# Mutations in a minibinder against a flavodoxin-like domain-containing protein

The target is a flavodoxin-like domain-containing protein from Eubacteriales.

Target sequence: MYGNLRKIVSLNKEAFMKILLLYYSYGGNTHRAARHIQKILGCDVQEILTVTPYSGDYNSVVSQGKREVEEGYEPPVRPFDKDLDHYDTVILGTPVWWYTFAPAVKTVLNAADWNGKTVYPFATNGGWIGHTFRDMKTACAGADVKQGLNIRFDGDQMQTSIAEIDRWTAEIKEE

Starting binder sequence: QKYSKKEREAVKEFMEKLEVVNKELEELLEKGEITEEEFNKAQDALDAALDKFQEGLGVNFNIYI

Folding the sequences together gives this model.
Amino acid sequence: MYGNLRKIVSLNKEAFMKILLLYYSYGGNTHRAARHIQKILGCDVQEILTVTPYSGDYNSVVSQGKREVEEGYEPPVRPFDKDLDHYDTVILGTPVWWYTFAPAVKTVLNAADWNGKTVYPFATNGGWIGHTFRDMKTACAGADVKQGLNIRFDGDQMQTSIAEIDRWTAEIKEE
Amino acid sequence: QKYSKKEREAVKEFMEKLEVVNKELEELLEKGEITEEEFNKAQDALDAALDKFQEGLGVNFNIYI
């Protein structure tokens, strides 16, 4: 019995060392970055989808995003296929909205228990990341939050090199 | 369409300047020459500078796609 318990604990330990790539994307650039990282790692993926997608012209979404970020609004998100409690490591991706992470990411951050997890944040932006990684670290209370990957785009053209993404991604595998 | 090419390029150039300053702040923090609180306060000032720059141009690019 005791020797069998140790074998069972060892197998469960290996099962709990899974990686989840968890991300929100508004215009598709964060999705493209996430797909690349997932190809390298072969990890499970969960996209965060708002129940009500943002609609209207860009300036309307900019104004709505400002109100939501400032108010700390948590838009309803669609149910997940993946259970976060089954993953020890989370790669957490967001576009930068008003100098921080998107409101849909706040919904997920506040719904989950981050204690004891390892988190690898990445953020997509057009040239200014603001305080996004600072805020992600604060919101993942109790997690070991690693150095984030700043991914810059010019429109839909990724400016951050594939080599930089791959170097960052390789650090995730070393854990 | 909504903003001219000159306006978009001006904001992009300003953001690049902010990133240069932010990188210098990161180096100072790493060396222990500023505290985390001083770094965070400086970073908030860079956000405010971008707000003012865009307001002066009448544009807003604060939602990344």

Every structure and binding effect described here is predicted by computation rather than measured.

## D47->V/N62->V

The double mutation D47->V/N62->V ranks lower than the starting binder, which remains the template. Binder D47, in helix 2, hydrogen-bonds to target W128, whereas valine offers only packing. In the C-terminal loop, replacing N62 removes a backbone hydrogen bond with target W98 and the contacts with target Y99. Losing these polar interactions probably matters, though the two mutations cannot be judged separately.

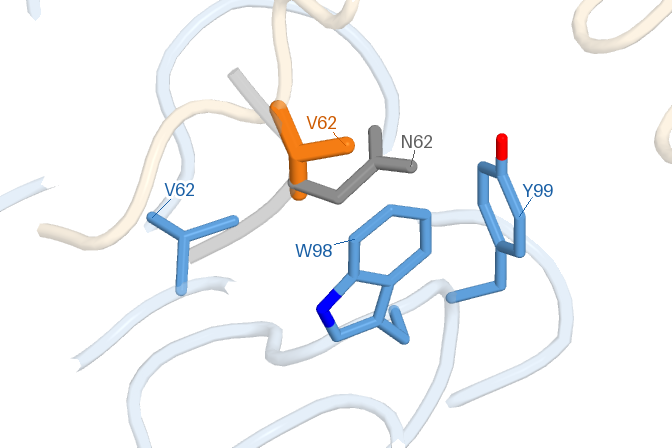
N62->V beside target V62, W98 and Y99, with the old side chain in gray, the new one in orange and target residues in blue. Each close-up shows one of several predicted models, with close polar atoms joined by dashes; the text follows the consensus of the predictions, so the two can differ.

## I65->R

I65->R is predicted to be beneficial and enters the template. The binder's terminal isoleucine only rests against target Y26. Arginine extends that packing to target G27 and N29, while its backbone hydrogen-bonds to target S25, Y26 and T30. Since these bonds use the main chain, the gain may reflect a better-seated terminus more than the added charge.

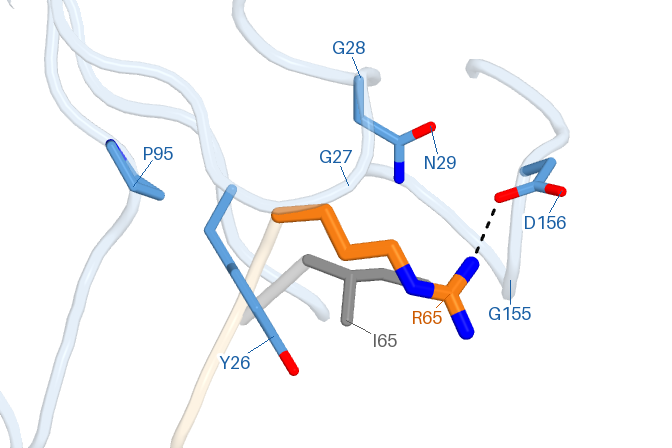
I65->R with target Y26, G27, G28 and N29.

## N62->H

With N62->H, the design is more likely to bind, by the model, and histidine is carried forward. It preserves the backbone bond with target W98 and the packing against W98 and Y99. The hydrogen bond to Y99 goes, but the residue now touches target V62 and bonds through its backbone to target Y58. A polar ring plausibly fills this aromatic site better than the smaller amide.

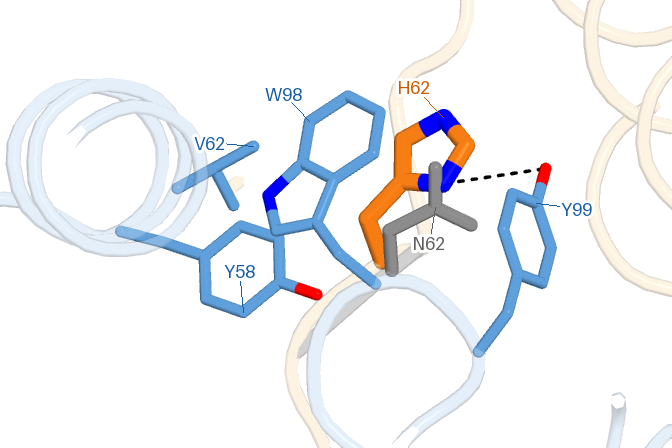
N62->H among target Y58, V62, W98 and Y99.

## Y3->D/L50->V

The variant Y3->D/L50->V ranks below the template and is dropped. Near the binder's N-terminus, Y3 hydrogen-bonds to target N59, whereas aspartate finds no lasting partner. In helix 2, valine still meets target Y99 and W128, as L50 does. The cost could come from the lost bond, looser packing by a shorter side chain, or both.

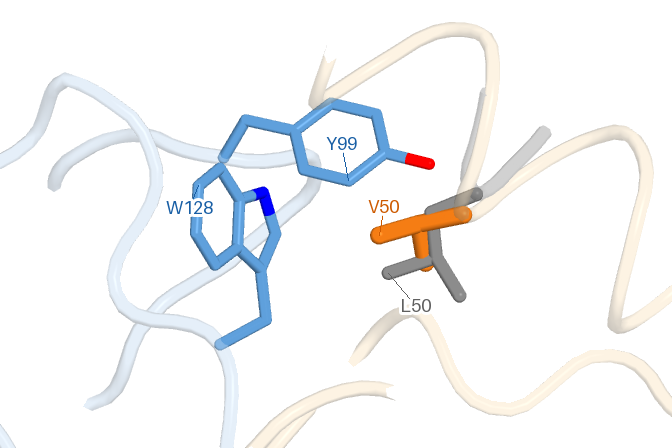
L50->V next to target Y99 and W128.

## N40->F

N40->F is predicted to be neutral, so the template keeps asparagine. This helix 2 residue both hydrogen-bonds to target R134 and lies against it. Phenylalanine retains only the packing, while binder Q1 gains a bond to target N59. The original bond thus seems dispensable or readily offset.

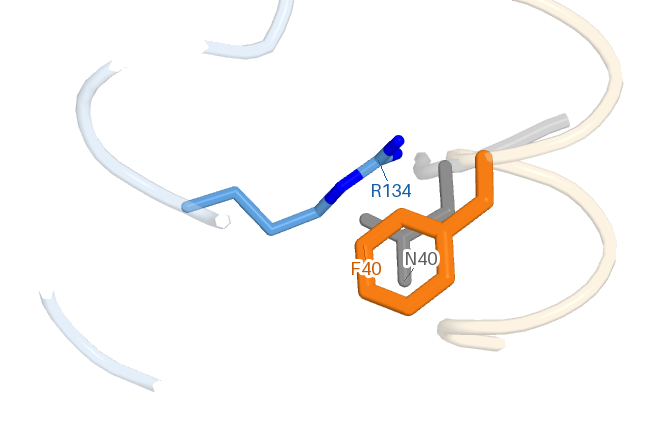
N40->F alongside target R134.

## L46->P/Y64->K

Together, L46->P/Y64->K are predicted to be strongly deleterious, and neither is kept. Proline still touches target W128, and lysine retains the backbone bonds of binder Y64 to target V96 and W97. Elsewhere, binder D44 loses its salt bridge to target R134, and binder H62 its bond to target Y58. Proline may distort helix 2, and lysine may put a charge where a ring fits better, but neither effect is isolated.

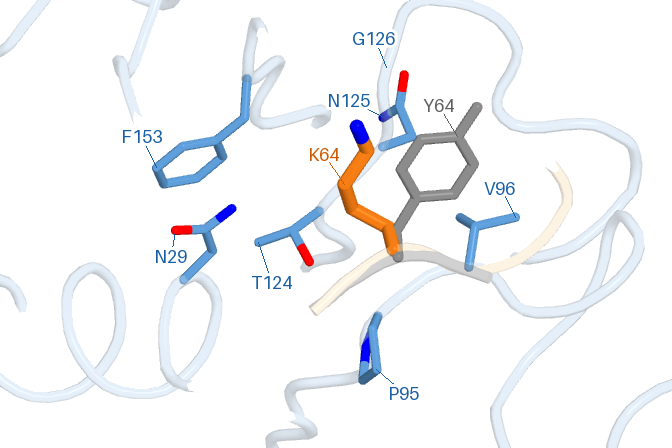
Y64->K with target V96, T124, N125 and G126.

## I63->W

I63->W makes the design less likely to bind, by the model, and is rejected. In the binder's C-terminal loop, I63 nestles among target Y26, Y58, V61, V62 and W97. Tryptophan leaves this hydrophobic pocket for target G126, and binder Y64 takes over some of the vacated contacts. The indole appears too bulky for the pocket, forcing the loop to shift.

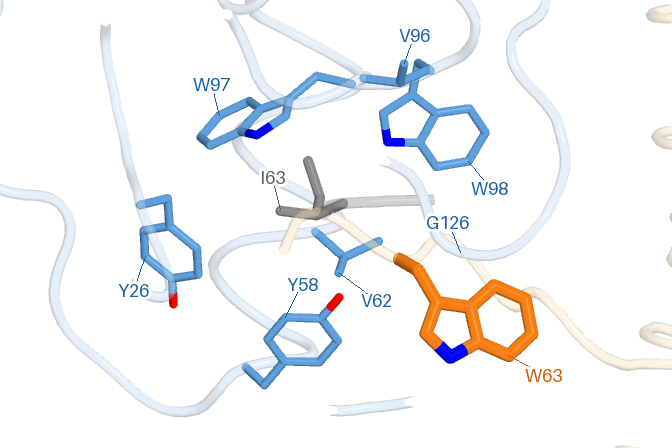
I63->W amid target Y26, Y58, V62, W97 and G126.

## K12->N

K12->N ranks level with the template and is not adopted. The salt bridge from K12, in helix 1, to target D154 becomes a hydrogen bond. Binder R8 forms its own salt bridge with D154, which may compensate.

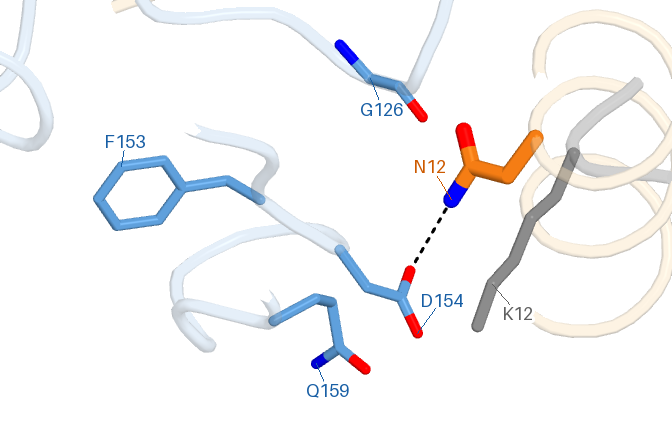
K12->N near target G126, F153, D154 and Q159.

## E19->L

The predicted effect of E19->L is neutral, and the template is unchanged. From helix 1, E19 only grazes target G127, W128, I129 and N150. Leucine settles against G127 and W128, but this extra nonpolar contact brings no evident advantage.

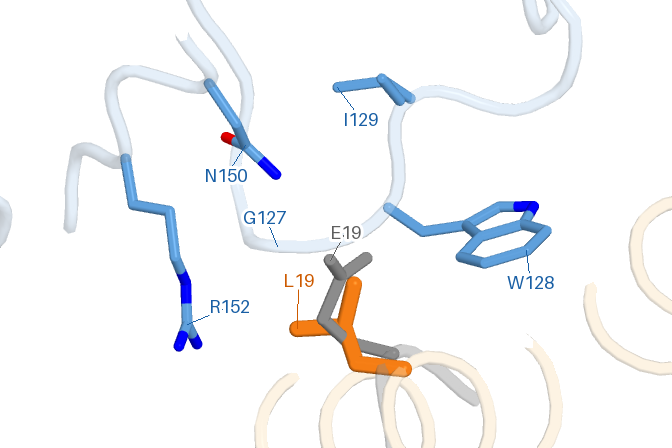
E19->L with target G127, W128, I129 and N150.

## D44->E

D44->E leaves the ranking essentially unchanged, and aspartate stays. In helix 2, D44 forms a salt bridge with target R134, whereas the longer glutamate makes no persistent target contact. The bridge from binder K12 to target D154 also disappears, suggesting that neither charge pair contributes much.

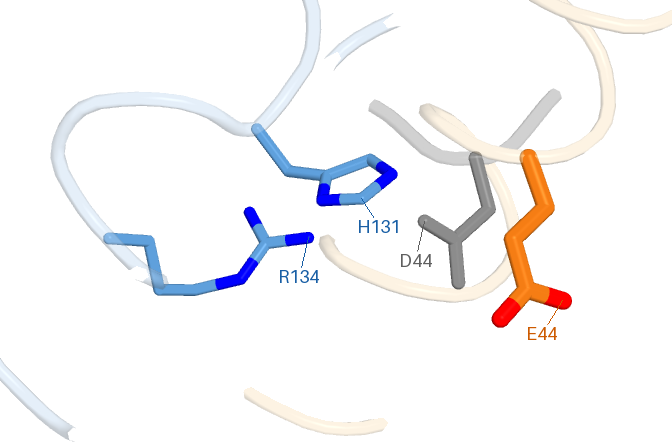
D44->E beside target H131 and R134.

## R65->Y

By the model, R65->Y is about as likely to bind as the template, which retains arginine. Tyrosine keeps the terminal backbone bonds to target S25, Y26 and T30, adds another with target G27 and reaches target Y58. The tie between such different side chains fits the idea that the main chain does most of the anchoring.

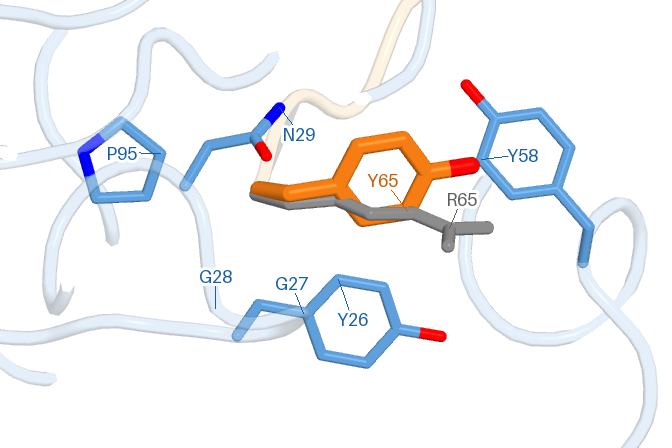
R65->Y with target Y26, G27, N29 and Y58.

## E19->N/R65->S

The pair E19->N/R65->S ranks higher and becomes the new template. Where binder E19 makes only glancing contact, asparagine hydrogen-bonds to the backbone of target G127 and leans on target W128. At the terminus, serine gives up packing against target Y26 but keeps the backbone bonds and adds hydrogen bonds to target N29, including its main chain. Short polar groups seem well suited to these target loops, although either mutation could account for the gain.

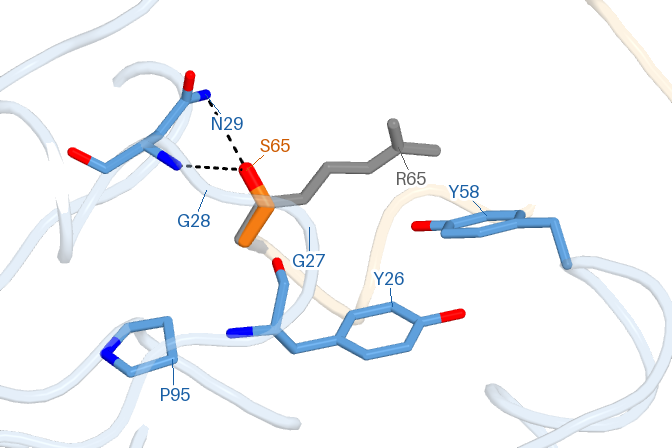
R65->S with target Y26, G27, G28 and N29.

## L50->G/Y64->L

L50->G/Y64->L ranks far lower and is discarded. Glycine loses nearly all the packing of binder L50 against target Y99 and W128, and may also destabilize helix 2. Binder Y64 lies along target V96, N125 and G126, but leucine loses the backbone bond to V96 and moves into the pocket held by binder I63, which shifts toward target G126. Both the stripped helix face and the rearranged loop are plausible causes.

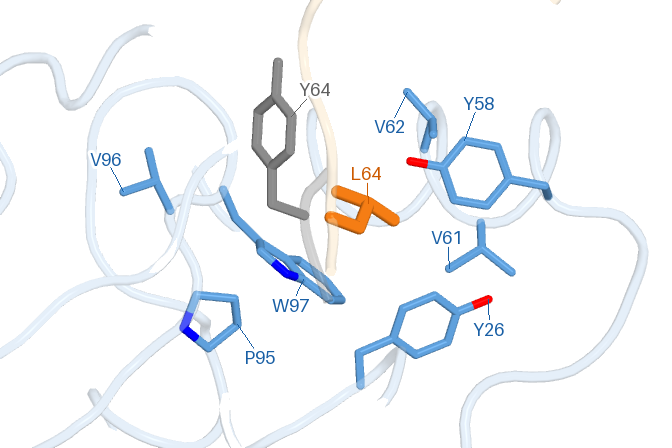
Y64->L among target Y26, Y58, V61, V62, V96 and W97.

## M15->R

M15->R is predicted to be neutral and is not carried forward. In helix 1, M15 lies against target G127 and W128. Arginine maintains these contacts and hydrogen-bonds to the backbone of target G126, while other contacts around the interface come and go. Its long aliphatic stem probably stands in for methionine.

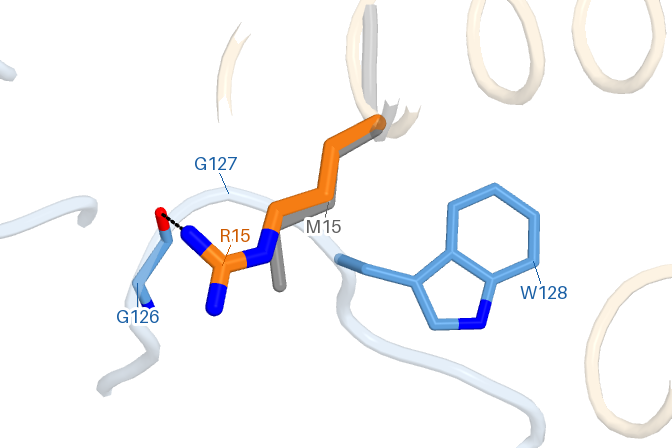
M15->R next to target G126, G127 and W128.

## K12->A

The ranking hardly moves with K12->A, and lysine remains. Alanine gives up both the salt bridge and the packing with target D154, and no replacement contact appears. This is more direct evidence than the asparagine variant provides that the charge pair is dispensable.

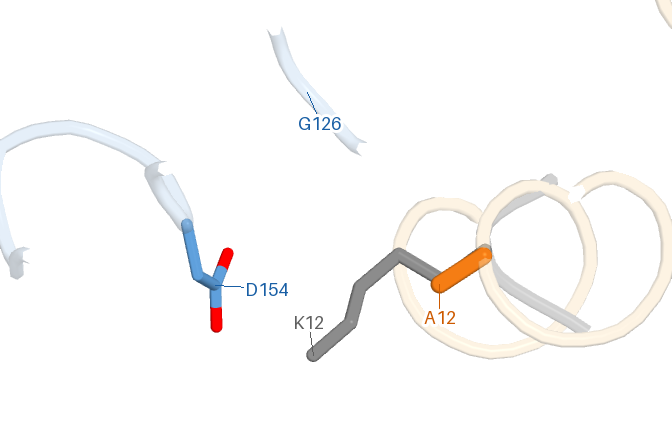
K12->A near target G126 and D154.

## M15->K

M15->K ranks about even with the template, which keeps methionine. Like arginine, lysine preserves the packing against target G127 and W128 and adds a hydrogen bond to the backbone of target G126. The position apparently accepts long, flexible side chains, whether neutral or positive.

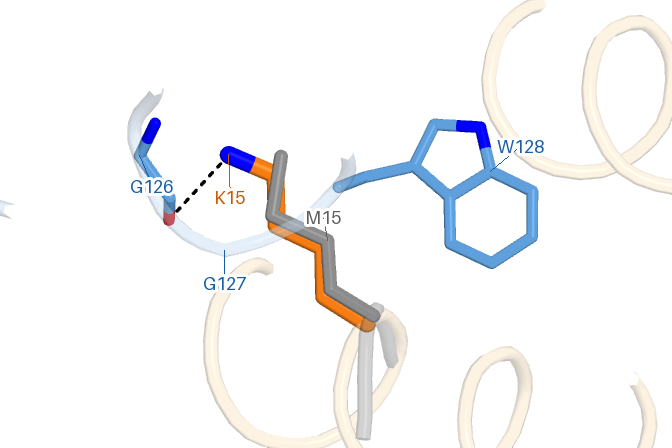
M15->K alongside target G126, G127 and W128.

## K12->R

For K12->R the prediction is neutral, and the template stands. Arginine keeps the salt bridge to target D154 without lysine's packing against it. Since asparagine and alanine fare similarly, this binder position seems to have little influence.

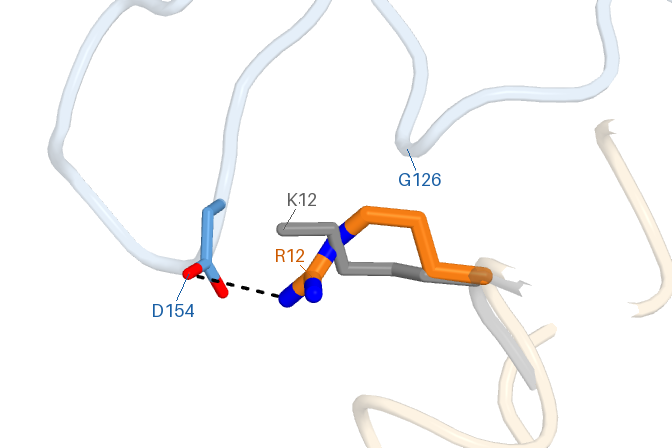
K12->R beside target G126 and D154.

## The final design and what the predictions favor

The best design carries E19->N/N62->H/I65->S, with position 65 having passed through arginine. It ranks far above the starting binder, and its interface is predicted with confidence.

Final binder sequence: QKYSKKEREAVKEFMEKLNVVNKELEELLEKGEITEEEFNKAQDALDAALDKFQEGLGVNFHIYS

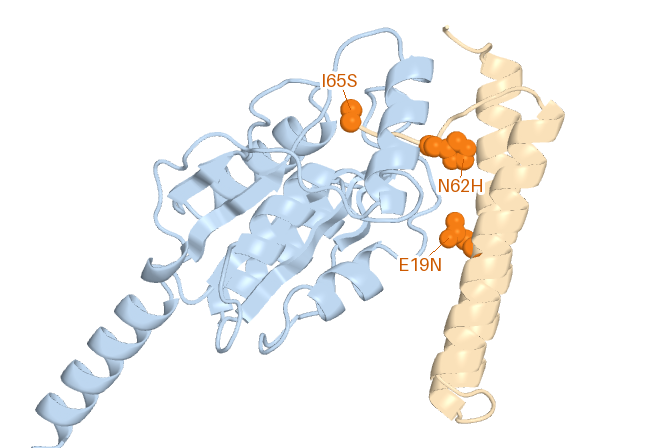
The whole final complex, with the target in pale blue, the binder in pale orange and side chains that differ from the start as orange spheres.

The predictions favor a well-seated C-terminal loop, since every improved variant includes a mutation there. Binder residues 62 to 65 hydrogen-bond through their backbone to the target's S25 to T30 segment, Y58, and V96 to W98. Histidine is preferred over asparagine at 62, isoleucine fits the hydrophobic pocket at 63, and tyrosine remains the best-supported choice at 64. Position 65 accepts varied side chains that keep its backbone anchored, with serine also bonding to target N29.

The binder's helices cover target Y99 and W128. Here the favored design has leucines at 46 and 50, a hydrogen-bonding aspartate at 47, asparagine at 19 and a long side chain at 15. Support for binder N19, L46, D47, L50, Y64 and S65 comes only from paired mutations.

The predictions argue against excess bulk at 63 and, less directly, against proline or glycine in helix 2, a smaller residue at 50, valine at 47 or 62, and replacing the ring at 64. Adjusting contacts with target D154 and R134 makes little predicted difference.